The target is a Lar family restriction alleviation protein from Pseudomonadota.

Target sequence: MTAPALKPCPWCGREPSVMASRSGIGFLIMCDAALDECPATPAVDEGSMEKASRAWNKRASRWKPISDAPQDGTRLMLWDSVSKRSVFGSWRGDNPKITHYDAEPACPERD

Starting binder sequence: SSDEEKLYEAEFTYPDDDGDTTVTFRFKATDDELEEIIEEFKEQLVAIFDVDSKDSLKTKIKELN

Computed backbone of the complex, before any changes:
Amino acid sequence: MTAPALKPCPWCGREPSVMASRSGIGFLIMCDAALDECPATPAVDEGSMEKASRAWNKRASRWKPISDAPQDGTRLMLWDSVSKRSVFGSWRGDNPKITHYDAEPACPERD
Amino acid sequence: SSDEEKLYEAEFTYPDDDGDTTVTFRFKATDDELEEIIEEFKEQLVAIFDVDSKDSLKTKIKELN
Repeated sequence: MTAPALKPCPWCGREPSVMASRSGIGFLIMCDAALDECPATPAVDEGSMEKASRAWNKRASRWKPISDAPQDGTRLMLWDSVSKRSVFGSWRGDNPKITHYDAEPACPERD
Repeated sequence: SSDEEKLYEAEFTYPDDDGDTTVTFRFKATDDELEEIIEEFKEQLVAIFDVDSKDSLKTKIKELN
């Protein structure tokens, strides 16, 4: 069984290494970059590969509360809490359905 | 109080959907830099690893040989 697809290290971008936990009963997923190549060299050590990979791959929702959103014409992803869909646009403070926002990602493809 | 860089490991434990999760970082820092670097890691855990807040983090720091 191959390991689940693991995201790259979010600090340096290298693919992580997987090895047995030091305890011998779990899995260690780590960035094995040299300390001068990665500022964090993060590692996750959990009792199963399923939990270790979930923890390593978990990334924050970039959604922030709409109260913090700029209203200066900056283009944002806006979360419509009623339709459960995102919409792209600038925030003007005039739509009570919009509860969160995210920065526009640099993406070569559309969602 | 030395300005020499030391090797540190910071261990952060936080509640997650299926129990507590622990992440460790290894890094070089001087003693003067340590507090700032730990605070930056806490902010990055919130921003990157979906930790609810910095206050949920239990932190252990040790110097490695």

All structures and binding changes described here come from computational modelling of the interface, not from measurement.

Variant 1 mutates binder threonine 21 to tryptophan and aspartate 50 to glutamate, and is expected to reduce affinity sharply relative to the starting design, the initial baseline. Thr21, on the second strand, only grazes target Glu46, Lys51 and Ala55, while Asp50, in a loop, rests against target Lys58 and Ala60. The variant cannot be placed reliably on the target. Both side chains grow, so crowding is plausible, but either could be responsible.

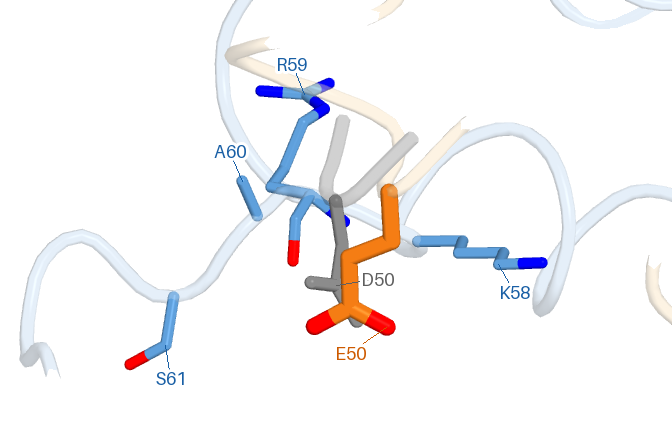
Aspartate 50 to glutamate near target Lys58, Arg59, Ala60 and Ser61, with the old side chain gray, the new one orange and target residues blue. In every panel, a dashed line is a polar contact in that particular model; some don't hold up in repeat predictions, and the text doesn't count them.

Variant 2 changes phenylalanine 25 to histidine, arginine 26 to lysine and isoleucine 48 to valine. A large loss of affinity is expected. In the baseline, Phe25 on the second strand lies against target Trp11, Ala40 and Pro42, and its neighbor Arg26 forms backbone hydrogen bonds with target Ala40 and Thr41. Ile48, in the binder's helix, covers target Pro10 and Trp11. No dependable binding mode emerges, perhaps because a more polar ring and a shorter side chain together weaken the nonpolar cover around Trp11.

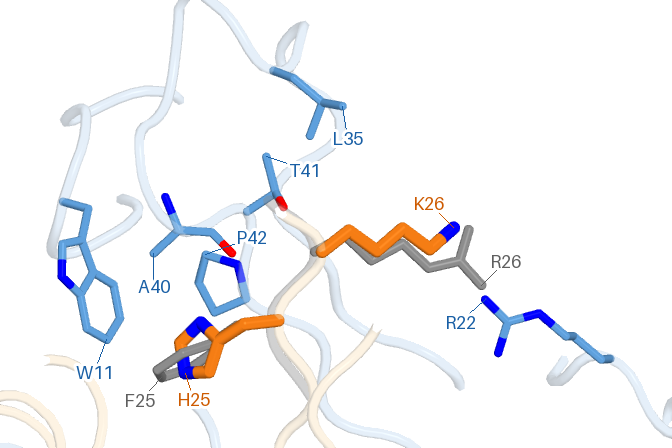
Phenylalanine 25 to histidine and arginine 26 to lysine, with target Trp11, Arg22, Leu35, Ala40, Thr41 and Pro42.

In variant 3, phenylalanine 25 to tryptophan and phenylalanine 49 to tyrosine are expected to lower affinity greatly. Both original rings contact target Trp11, with Phe49 also reaching Pro10 from the helix. The modelled complex is too uncertain to show new contacts. Each replacement stays aromatic but adds bulk and a polar group, which a close-fitting nonpolar site may not accommodate.

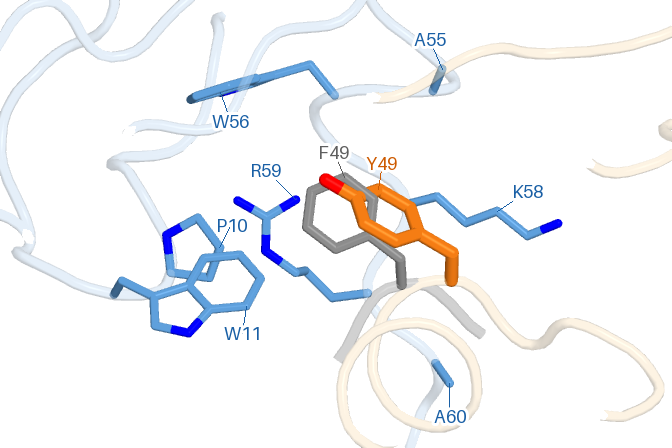
Phenylalanine 49 to tyrosine among target Pro10, Trp11, Ala55, Trp56, Lys58, Arg59 and Ala60.

Variant 4 combines glycine 19 to lysine with alanine 47 to proline, and its expected affinity falls steeply. The original residues only brush the target, Gly19 at Lys51 and Ala47 at Ala60, and the variant finds no convincing placement. Lysine could stiffen the binder's loop and repel target Lys51, while proline lacks the amide hydrogen that supports a helix.

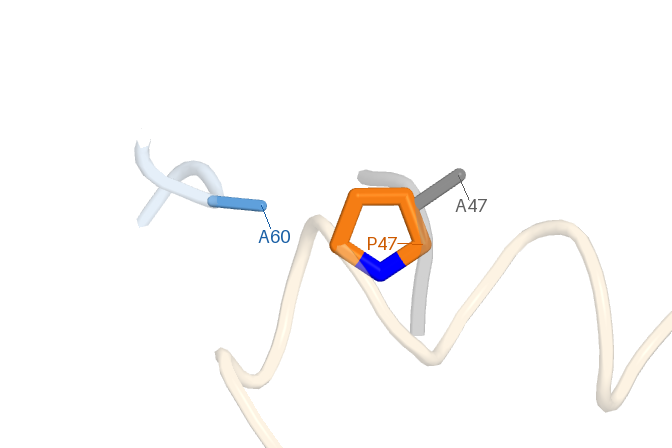
Alanine 47 to proline beside target Ala60, with the variant superimposed on the baseline pose.

Variant 5 carries threonine 22 to asparagine, phenylalanine 25 to lysine and aspartate 50 to glycine. Affinity is expected to be much reduced. Baseline Thr22, on the second strand, has a backbone hydrogen bond with target Glu46, but the variant's contacts cannot be assigned with confidence. Lys25 is a likely liability because it would bring a charge to the nonpolar surface of target Trp11, Ala40 and Pro42. Asparagine also favors strands less than threonine does.

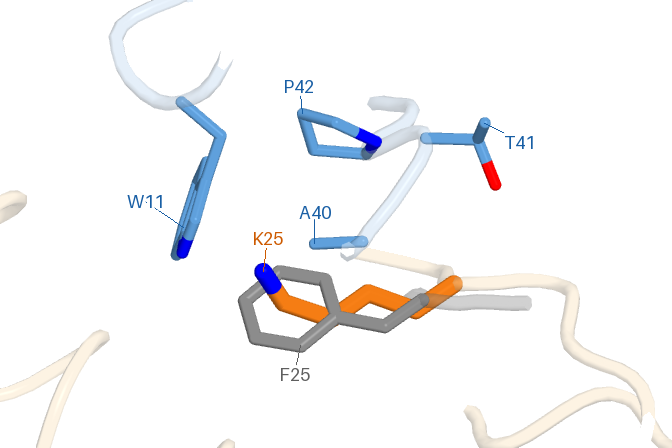
Phenylalanine 25 to lysine, facing target Trp11, Ala40, Thr41 and Pro42.

Variant 6 pairs phenylalanine 25 to leucine with aspartate 50 to glycine, and is expected to enhance affinity. Leu25 keeps the ring's contacts with target Trp11, Ala40 and Pro42, while Gly50 only skims target Lys58 and Ala60. Leucine may fit more easily, or glycine may relax the loop after the helix. Because Gly50 is tolerated here, the loss in variant 5 more probably stems from Lys25 or Asn22. Both mutations enter the baseline.

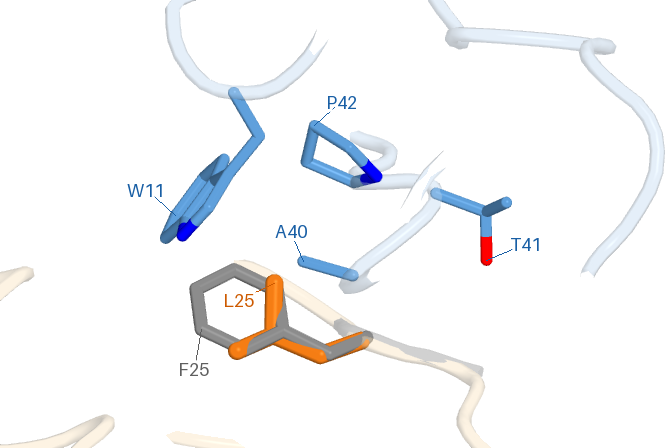
Phenylalanine 25 to leucine, shown with target Trp11, Ala40, Thr41 and Pro42.

Variant 7, with aspartate 16 to tyrosine and valine 23 to isoleucine, leaves expected affinity about the same. Tyr16, in a binder loop, trades a salt bridge with target Lys58 for packing against Arg54 and Lys58. Ile23, on the second strand, makes firmer contact with target Pro42 and Val44 than valine does. Binder Asp17 takes over the salt bridge to target Arg54 from Asp18, which also leaves Lys51, and Phe49 gains a backbone hydrogen bond with Lys58. Gains and losses apparently cancel, and neither mutation is kept.

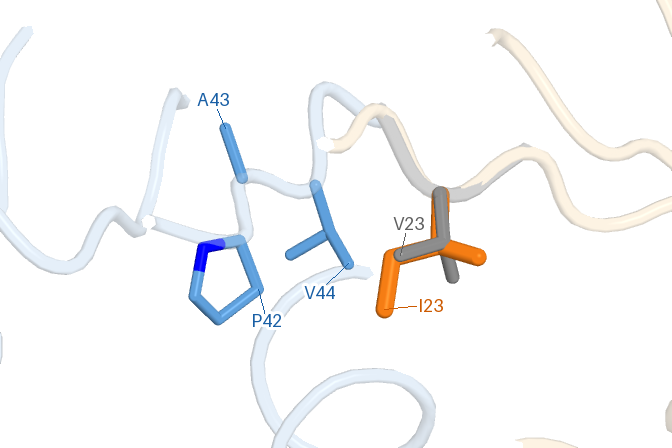
Valine 23 to isoleucine alongside target Pro42, Ala43 and Val44.

Variant 8 introduces lysine 28 to phenylalanine, leucine 45 to tryptophan and phenylalanine 49 to leucine. The expected result is far weaker binding. Strand residue 28 still lies on target Leu35, and in the helix both Trp45 and Phe41 now press against target Trp11. Leu49, however, gives up Trp11 and contacts target Lys58 instead. Extra packing elsewhere may not make up for the ring at 49, although the three mutations are not separated.

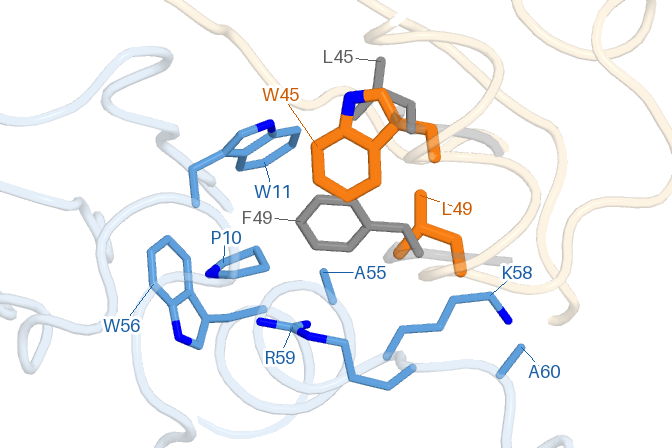
Phenylalanine 49 to leucine and leucine 45 to tryptophan, with target Pro10, Trp11, Ala55, Trp56, Lys58, Arg59 and Ala60.

Variant 9 mutates alanine 47 to valine and isoleucine 48 to asparagine, with an expected gain in affinity. The backbone-to-backbone hydrogen bond with target Ala60 passes from residue 48 to Val47. Asn48 still covers target Pro10 and Trp11 and adds a backbone hydrogen bond with Arg59. Nearby, binder Phe49 gains contact with target Pro42 and Trp56, and Gly50 forms a backbone hydrogen bond with Lys58. The pair seems to seat the end of the helix more closely, and both mutations are carried forward.

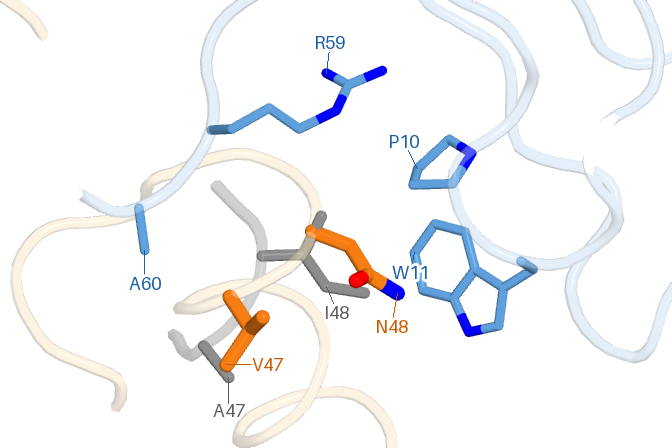
Isoleucine 48 to asparagine and alanine 47 to valine, near target Pro10, Trp11, Arg59 and Ala60.

With aspartate 18 to glutamate and asparagine 48 to aspartate, variant 10 is expected to reduce affinity substantially. Loop residue Glu18 preserves the salt bridge to target Arg54 but no longer rests on Lys51. Asp48 retains target Pro10 and Arg59 but loses Trp11. Binder Phe41 picks up contact with Trp11, while Thr22 loses its hydrogen bond with target Glu46. A carboxylate may be costly beside the Trp11 ring, though the longer side chain at 18 could contribute too.

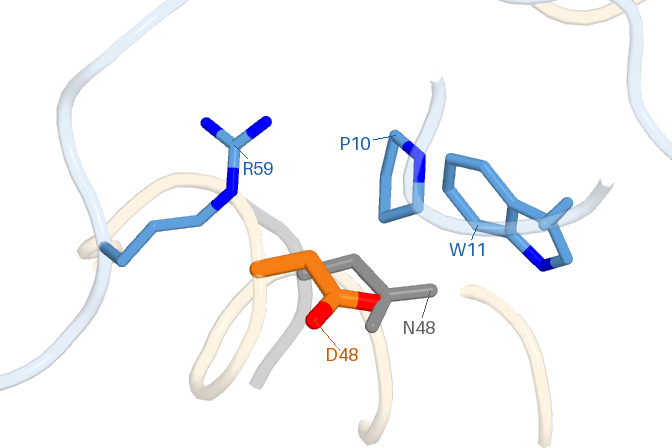
Asparagine 48 to aspartate, with target Pro10, Trp11 and Arg59.

Variant 11 comprises aspartate 3 to tyrosine, tyrosine 8 to phenylalanine and aspartate 20 to glutamate. It is expected to strengthen binding. Residue 3, near the N terminus, and residue 8, on the first strand, have no persistent target contact before or after. Glu20, on the second strand, keeps the backbone hydrogen bond with target Lys51. The contacts do not explain the gain. All three mutations join the baseline.

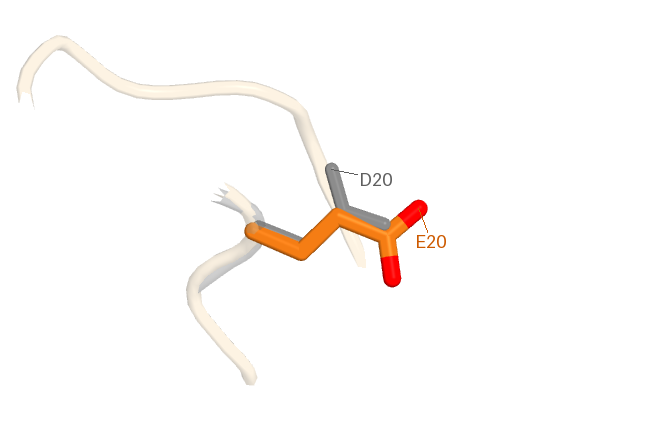
Aspartate 20 to glutamate, with no target residue near enough to be drawn.

For variant 12, serine 2 to asparagine, lysine 6 to arginine and threonine 13 to isoleucine bring no appreciable change in expected affinity. These positions, in the N-terminal loop and first strand, do not steadily engage the target in either form, which fits the neutral result. The baseline stands.

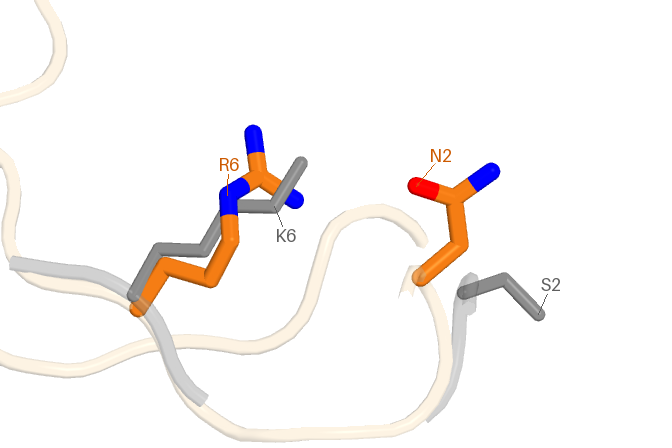
Serine 2 to asparagine and lysine 6 to arginine, with no target residue in drawing range.

Variant 13 changes aspartate 18 to serine, leucine 25 to glutamate and phenylalanine 27 to isoleucine, and a major drop in affinity is expected. No reliable complex is obtained. Serine cannot form the salt bridge that Asp18 makes with target Arg54, and Glu25 would put a charge against target Trp11, Ala40 and Pro42. Phe27, on the second strand, has only glancing contact with target Leu35 and Pro39, but may support the binder's fold. Any of these could contribute.

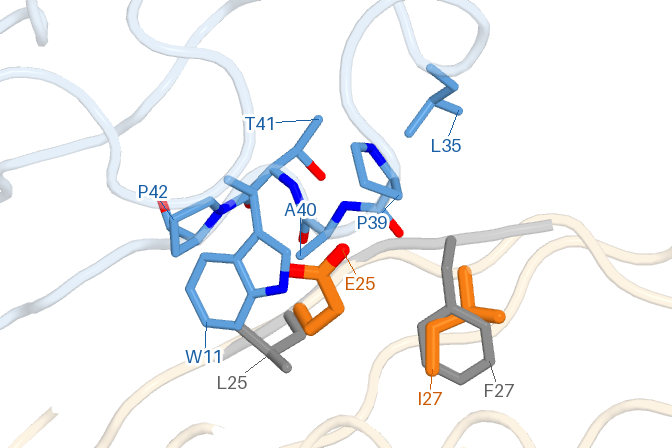
Leucine 25 to glutamate and phenylalanine 27 to isoleucine, overlaid on the baseline pose with target Trp11, Leu35, Pro39, Ala40, Thr41 and Pro42.

Variant 14 makes the mutations leucine 25 to glutamine and phenylalanine 49 to arginine. Binding is expected to weaken drastically. Leu25 and Phe49 share target Trp11 and Pro42, and Phe49 also reaches Pro10 and Trp56. With both replaced, the binder has no well-defined position on the target, probably because polar groups would shed water here without finding good partners. Arg49 would also lie near the like charges of target Lys58 and Arg59.

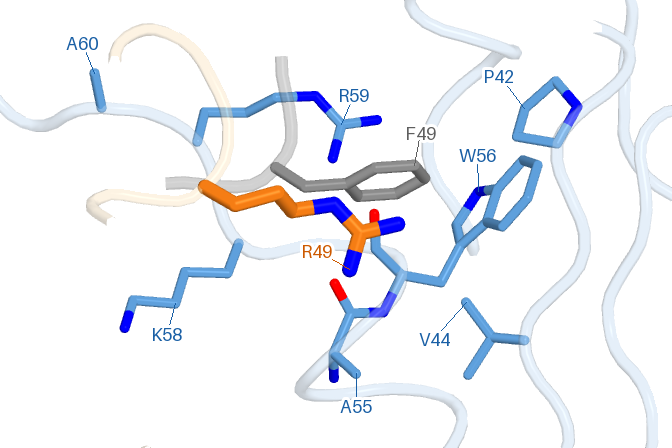
Phenylalanine 49 to arginine, overlaid on the baseline pose with target Pro42, Val44, Ala55, Trp56, Lys58, Arg59 and Ala60.

In variant 15, valine 46 to alanine and asparagine 48 to phenylalanine are expected to reduce affinity by a wide margin. Helix residue 46 remains in marginal contact with target Ala60, and Phe48 keeps the contacts with target Pro10, Trp11 and Arg59. Farther away, binder Thr22 loses its hydrogen bond with target Glu46. The larger ring may shift the binder, but the local contacts do not account for so large a loss.

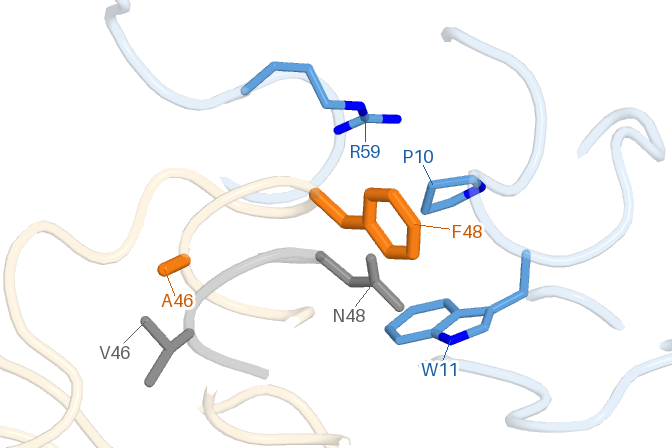
Asparagine 48 to phenylalanine and valine 46 to alanine, with target Pro10, Trp11 and Arg59.

Variant 16 mutates glutamate 5 to isoleucine, lysine 58 to valine and lysine 62 to valine in the binder. Expected affinity is essentially unchanged. Loop position 5 and third-strand positions 58 and 62 make no lasting target contact with either set of side chains, and the mutations are not retained.

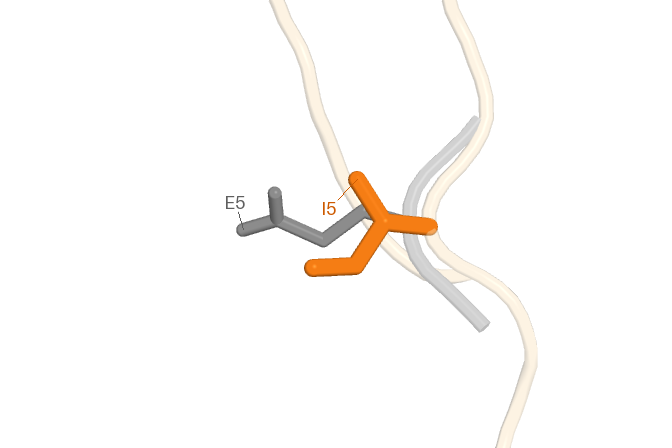
Glutamate 5 to isoleucine, with no target residue close enough to show.

The best design overall is variant 11, which has a confidently modelled interface and a much higher expected affinity than the starting design. It carries Tyr3, Phe8, Glu20, Leu25, Val47, Asn48 and Gly50.

Final binder sequence: SSYEEKLFEAEFTYPDDDGETTVTLRFKATDDELEEIIEEFKEQLVVNFGVDSKDSLKTKIKELN

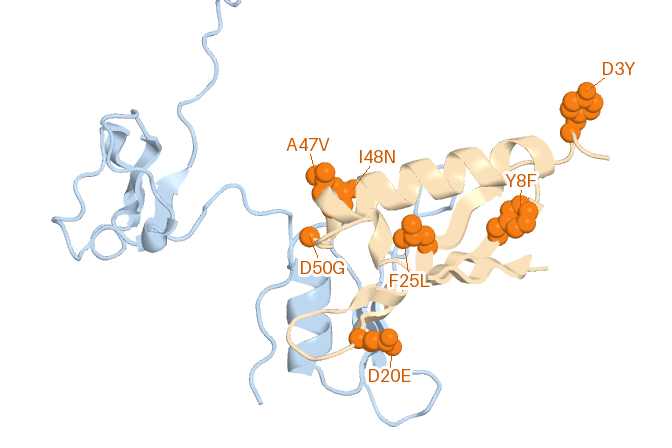
The final complex, with the target pale blue, the binder pale orange and side chains that differ from the start as orange spheres.

The predictions favor a binder that covers the nonpolar patch around target Trp11 with closely fitted side chains: leucine at 25 against Trp11, Ala40 and Pro42, and phenylalanine at 49 against Pro10, Trp11, Pro42 and Trp56. Binder Gln44 adds a hydrogen bond to Trp11, and Phe41 rests on Ala40. At the end of the helix, the favored combination is Val47, a compact, neutral Asn48 and Gly50, which form backbone hydrogen bonds with target Ala60, Arg59 and Lys58, respectively.

The favored design also aligns its second strand with the target, with Thr22, Thr24 and Arg26 making backbone hydrogen bonds to target Glu46, Ala43, Ala40 and Thr41, and Glu20 to Lys51. Binder Leu7 and Lys28 rest on target Leu35. Acidic Asp16 and Asp18 pair with target Lys58 and Arg54, although variant 7 suggests that these salt bridges can be traded for other contacts.

The predictions argue against polar, charged or oversized residues at binder position 25, replacing Phe49, a charge or large ring at 48, and proline at 47. Each was tried only alongside other mutations, so these cautions are inferred from the overall pattern.